User: A serine in a DSL motif, where acyl carrier proteins typically carry their phosphopantetheine arm, marks this site. What does the predicted complex look like?
The target, a Bacillales acyl carrier protein: MERLKKIIQDLCFQTQEINENTSLLTDLGFDSLQILRLLVEIENEYKFKISYDSIDYEIFNKYGELEAYVTSKIQS
The starting nanobody: QVQLVESGGGSVQAGGSLRLSCAASGKTSSLDAMGWFRQAPGKEREGVAALSTNGGNTYYADSVKGRFTVSLDNAKNTVYLQMNSLKPEDTALYYCAAGLVLVSGGEVYWPWFYWGQGTQVTVSA

Model: That serine is target S32, met by binder D32, V101 and L102, with numbering sequential along each chain rather than by an antibody scheme. Every structure and outcome here is computed, and none is confirmed by experiment.

User: The first trial is L102V+S104L, in CDR3. What happens?

Model: Binder L102 rests against target S32, I35, L36 and Y57, and binder S104 against Y52. The pair is predicted to destabilize the complex severely. No reliable pose emerges, and neither change can be blamed alone.

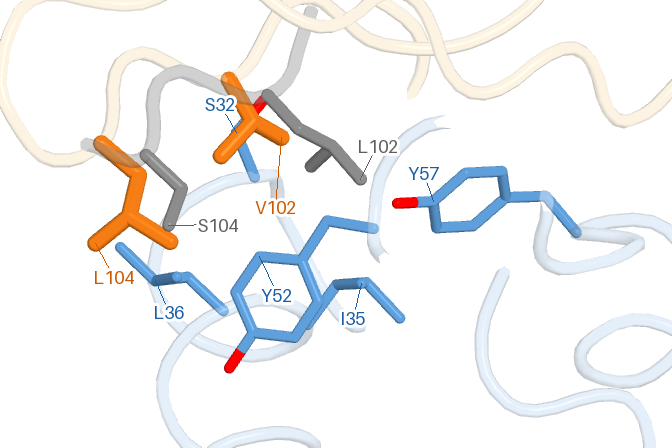
L102V+S104L near target S32, I35, L36, Y52 and Y57, with old side chains gray, new ones orange and target residues blue. Each close-up shows one of several predicted models, with close polar atoms joined by dashes; the text follows the consensus of the predictions, so the two can differ.

User: And S29P, in CDR1?

Model: Binder S29 has no lasting target contact. Predicted affinity rises, making this the best design so far. Proline has none either, but binder L100 gains target S32, while binder K27 loses T26 and L102 loses L36. Proline may stiffen the loop in a useful shape.

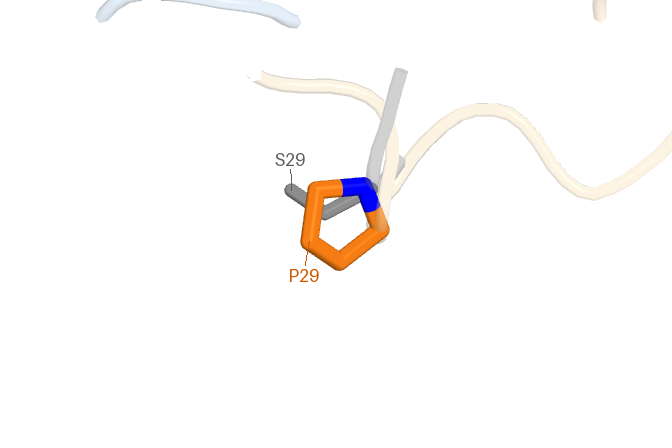
S29P, with no target residue close enough to draw.

User: What about Y109F?

Model: Binder Y109, in CDR3, lies against target Y52 and D53. Removing its hydroxyl is predicted to be damaging. Phenylalanine keeps both partners, and new hydrogen bonds even appear elsewhere, so the contacts don't explain the loss.

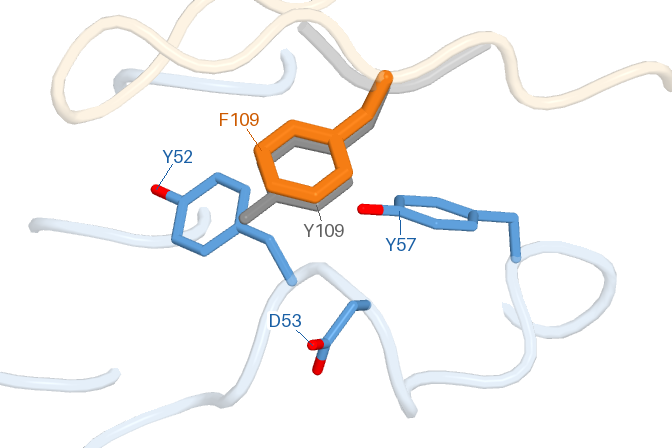
Y109F beside target Y52, D53 and Y57.

User: How does S104R+Y114Q fare?

Model: In the binder's CDR3, S104 touches target Y52, while Y114 only grazes target T26 and N61. Together the changes are predicted to stabilize the complex, and both join the best design so far. R104 lies along target L36 and Y52 and forms a salt bridge with E43, while Q114 makes no consistent contact. Arginine's reach and charge plausibly help, though neither change is tested alone.

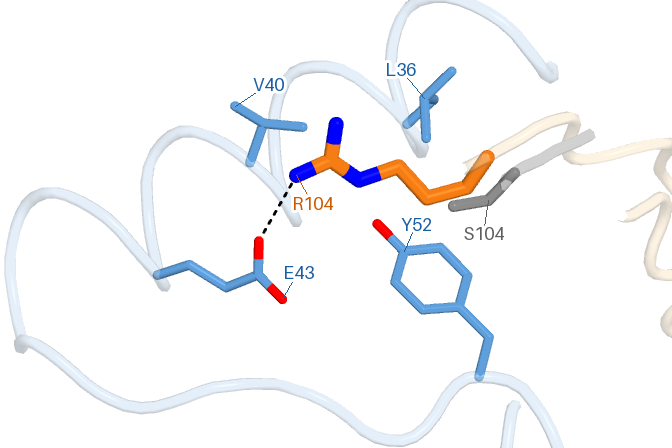
S104R among target L36, V40, E43 and Y52.

User: What does S30D+D32E do in CDR1?

Model: Binder S30 hydrogen-bonds to the backbone of target L25 and touches L25 and G29. Binder D32 hydrogen-bonds to target S32, including its backbone, close to the like-charged target D31. Predicted affinity falls sharply. The pose becomes uncertain, perhaps from crowding or added negative charge near target D31.

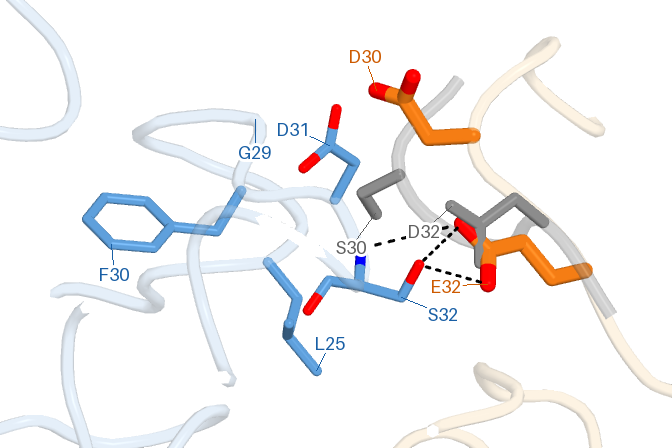
S30D+D32E near target L25, G29, F30, D31 and S32.

User: And Y109Q?

Model: This replaces the binder ring that meets target Y52 and D53. It is predicted to be very damaging, with no dependable pose. Glutamine is polar but presumably cannot supply the ring's broad surface.

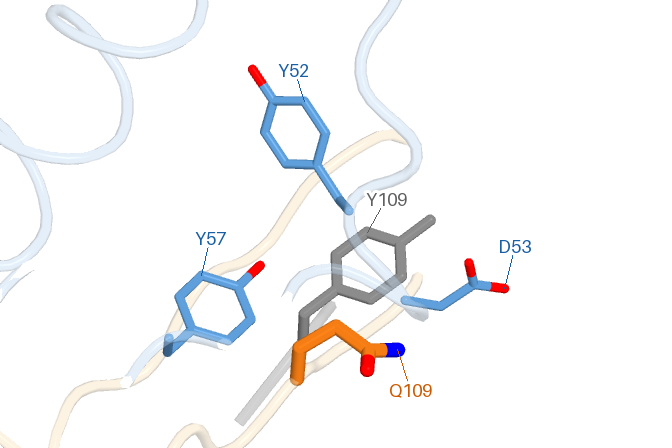
Y109Q beside target Y52, D53 and Y57.

User: What happens with P111L?

Model: Binder P111, in CDR3, sits against target Y57. Leucine is predicted to destabilize the complex greatly. It loses Y57 and merely brushes target Y52 and F60, while distant binder S30 loses its hydrogen bond. Proline probably shapes the loop as well as touching the target.

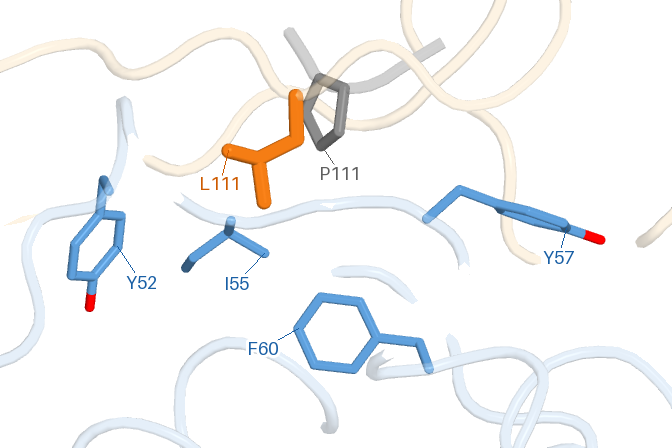
P111L near target Y52, I55, Y57 and F60.

User: How about Y109D?

Model: The binder again gives up its ring against target Y52 and D53. Predicted affinity falls steeply, and no trustworthy pose remains. Aspartate offers little packing surface and may repel target D53.

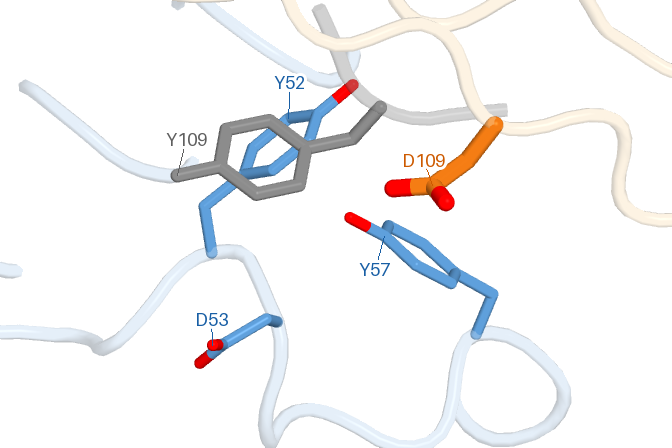
Y109D beside target Y52, D53 and Y57.

User: What does D32E do by itself?

Model: Binder D32 holds target S32 through hydrogen bonds. Lengthening it by one carbon is predicted to be severely damaging. The model cannot place the binder with confidence. Since the charge is unchanged, geometry likely matters, and this change could account for the earlier result with S30D.

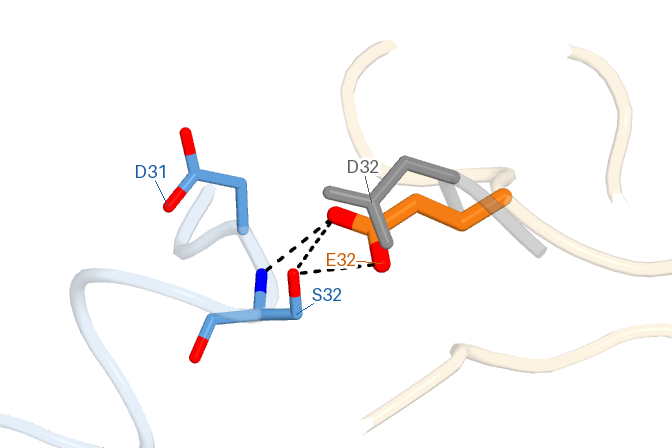
D32E beside target D31 and S32.

User: And D32V?

Model: This removes the binder carboxylate that bonds to target S32 and lies near target D31. Predicted affinity falls heavily, with no convincing pose. Valine would relieve any repulsion, but its side chain cannot hydrogen-bond, which seems to matter more.

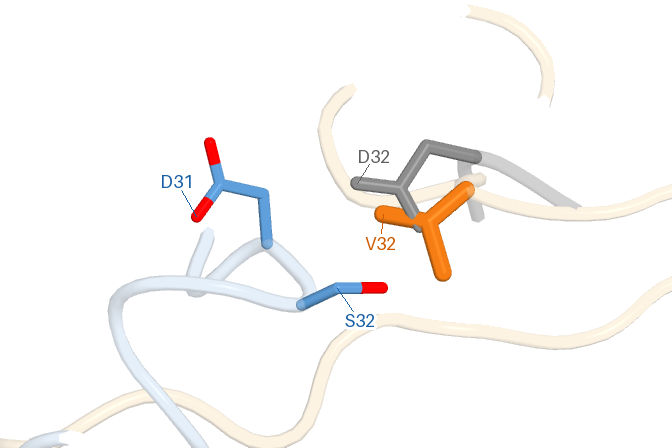
D32V laid onto the earlier design's pose, beside target D31 and S32.

User: What about D32N+Y109G?

Model: Binder D32 bonds to target S32, and binder Y109 covers Y52 and D53. The combination is predicted to destabilize the complex markedly, leaving its arrangement unresolved. Losing the ring could suffice, so asparagine's own effect stays unknown.

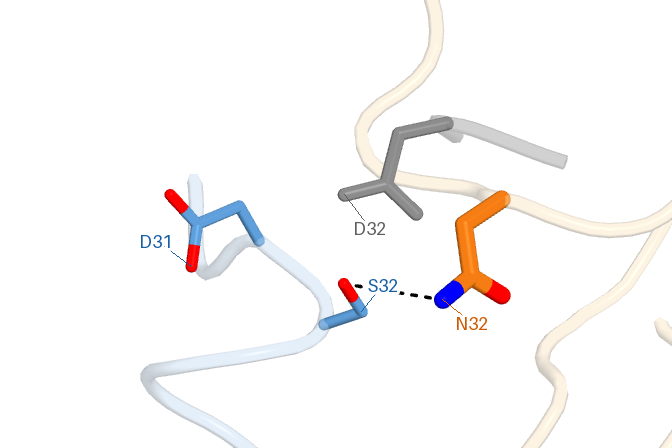
D32N beside target D31 and S32.

User: How does S30M fare?

Model: Binder S30 sits by target L25 and G29, bonded to the L25 backbone. The change is predicted to be highly damaging. Methionine touches target L25 and T26 but lacks the hydrogen bond, and either that loss or its bulk could be responsible.

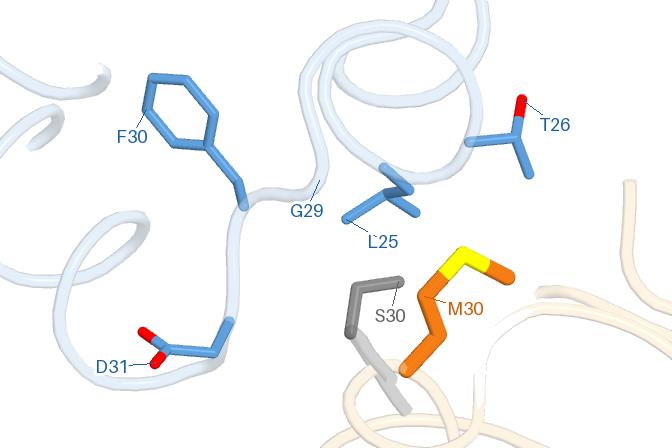
S30M near target L25, T26, G29, F30 and D31.

User: And S30G?

Model: The same binder serine goes, with its bond to target L25. This is predicted to be advantageous, and it enters the best design so far. Glycine only skims target G29, F30, D31 and S32. The hydrogen bond appears dispensable, and having no side chain may let CDR1 settle against this target loop.

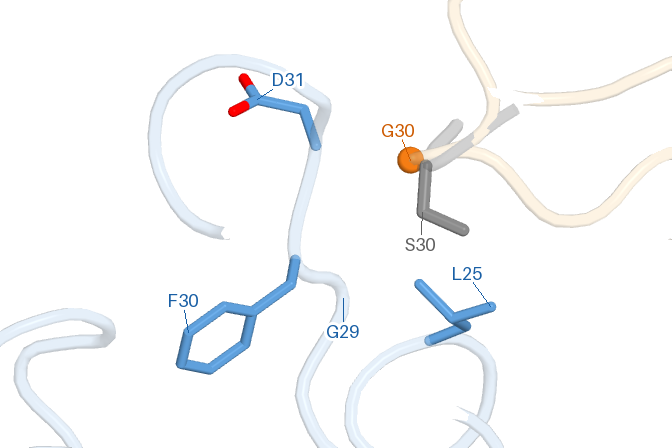
S30G near target L25, G29, F30 and D31.

User: What does L102I do?

Model: Binder L102 now nestles among target S32, I35, Y52 and Y57. Predicted affinity falls. Isoleucine keeps all of these but Y57, and binder T28 loses target T26. Branching nearer the backbone probably fits this hydrophobic patch less well.

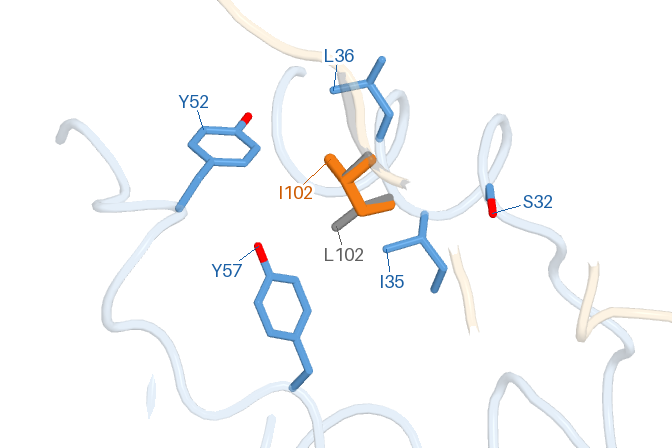
L102I among target S32, I35, L36, Y52 and Y57.

User: What about N54D, in CDR2?

Model: Binder N54 has no regular partner on the target. The change is predicted to be tolerated, with essentially no difference, and is not kept. Aspartate also stays out of contact, which likely explains the indifference.

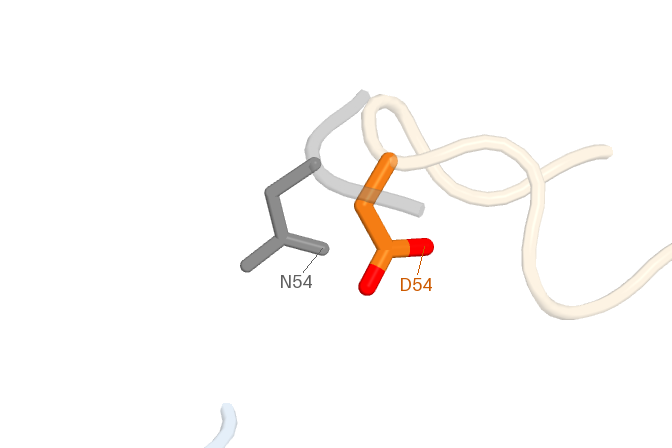
N54D, with no target residue near enough to show.

User: And G30L?

Model: Binder G30 lightly brushes the target from G29 to S32. Leucine is predicted to destabilize the complex strongly. It reaches target L25, but binder T28 loses T26 and binder L100 loses target D31. As with methionine, bulk seems to push neighboring contacts apart.

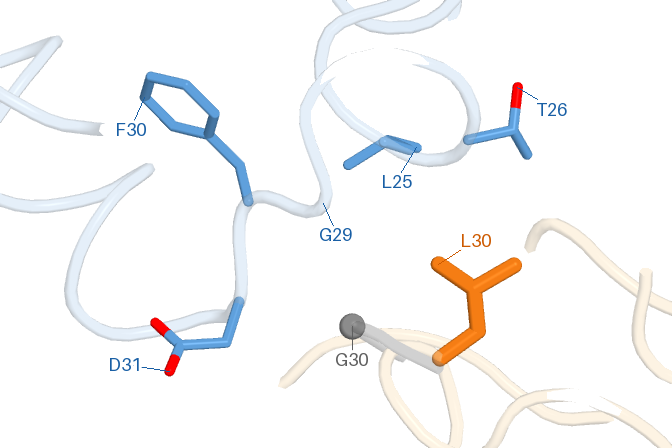
G30L near target L25, T26, G29, F30 and D31.

User: What happens with R104Y+P111I?

Model: Binder R104 touches target L36 and Y52 and pairs with E43, near the like-charged K49, while binder P111 meets Y57. Predicted affinity falls a long way. Y104 contacts target L36, V40 and Y52, and I111 contacts I55 and Y57, but the salt bridge is gone, as is binder D32's bond to the target S32 backbone. Losing either the charge or the proline could be the cause.

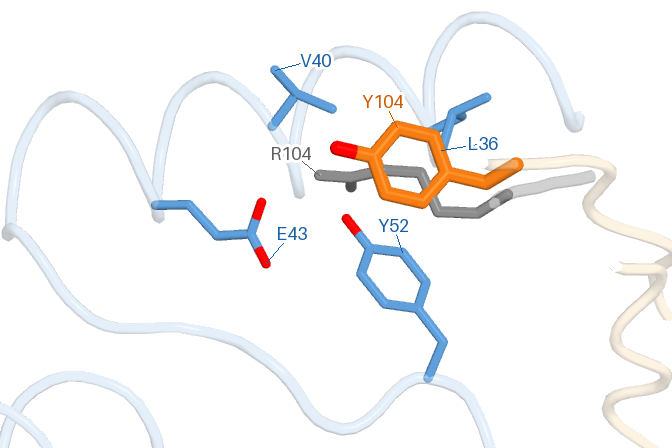
R104Y among target L36, V40, E43 and Y52.

User: And D32E, now with glycine at binder position 30?

Model: Binder D32 still hydrogen-bonds to target S32. Glutamate is again predicted to be very damaging, giving no credible pose. Any room freed by glycine apparently does not accommodate the longer side chain.

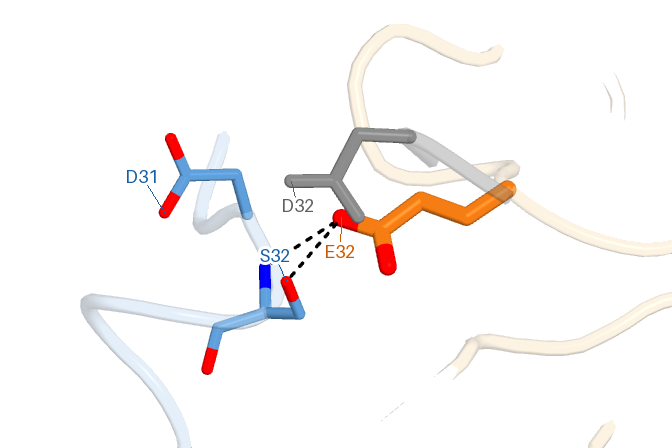
D32E next to target D31 and S32.

User: Which design comes out best overall?

Model: It carries S29P+S30G+S104R+Y114Q, with a confidently modelled interface and predicted affinity far above the start.
Its sequence: QVQLVESGGGSVQAGGSLRLSCAASGKTPGLDAMGWFRQAPGKEREGVAALSTNGGNTYYADSVKGRFTVSLDNAKNTVYLQMNSLKPEDTALYYCAAGLVLVRGGEVYWPWFQWGQGTQVTVSA

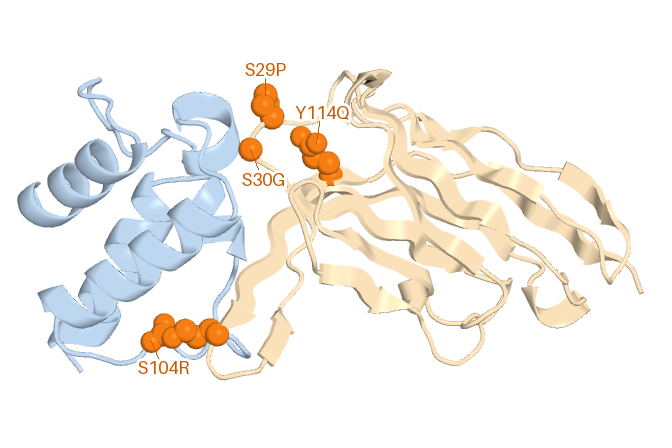
The final complex, with the target pale blue, the binder pale orange and side chains that differ from the start as orange spheres.

User: So what does this target want from a binder?

Model: The predictions favor a short hydrogen-bonding side chain facing target S32, supplied by binder D32 and backed by the V101 backbone. For the patch around target I35, Y52 and Y57, they favor leucine at binder 102, tyrosine at 109 and proline at 111, with binder L100 and F113 adding packing. Arginine at binder 104 appears to suit target E43, though its gain comes only together with Y114Q. In CDR1, they favor proline at 29 and glycine at 30.

They disfavor bulk at binder 30, glutamate or valine at 32, and losing the ring at 109 or the proline at 111. Even the conservative L102I and Y109F lower predicted affinity, so exact shape and chemistry seem to count here.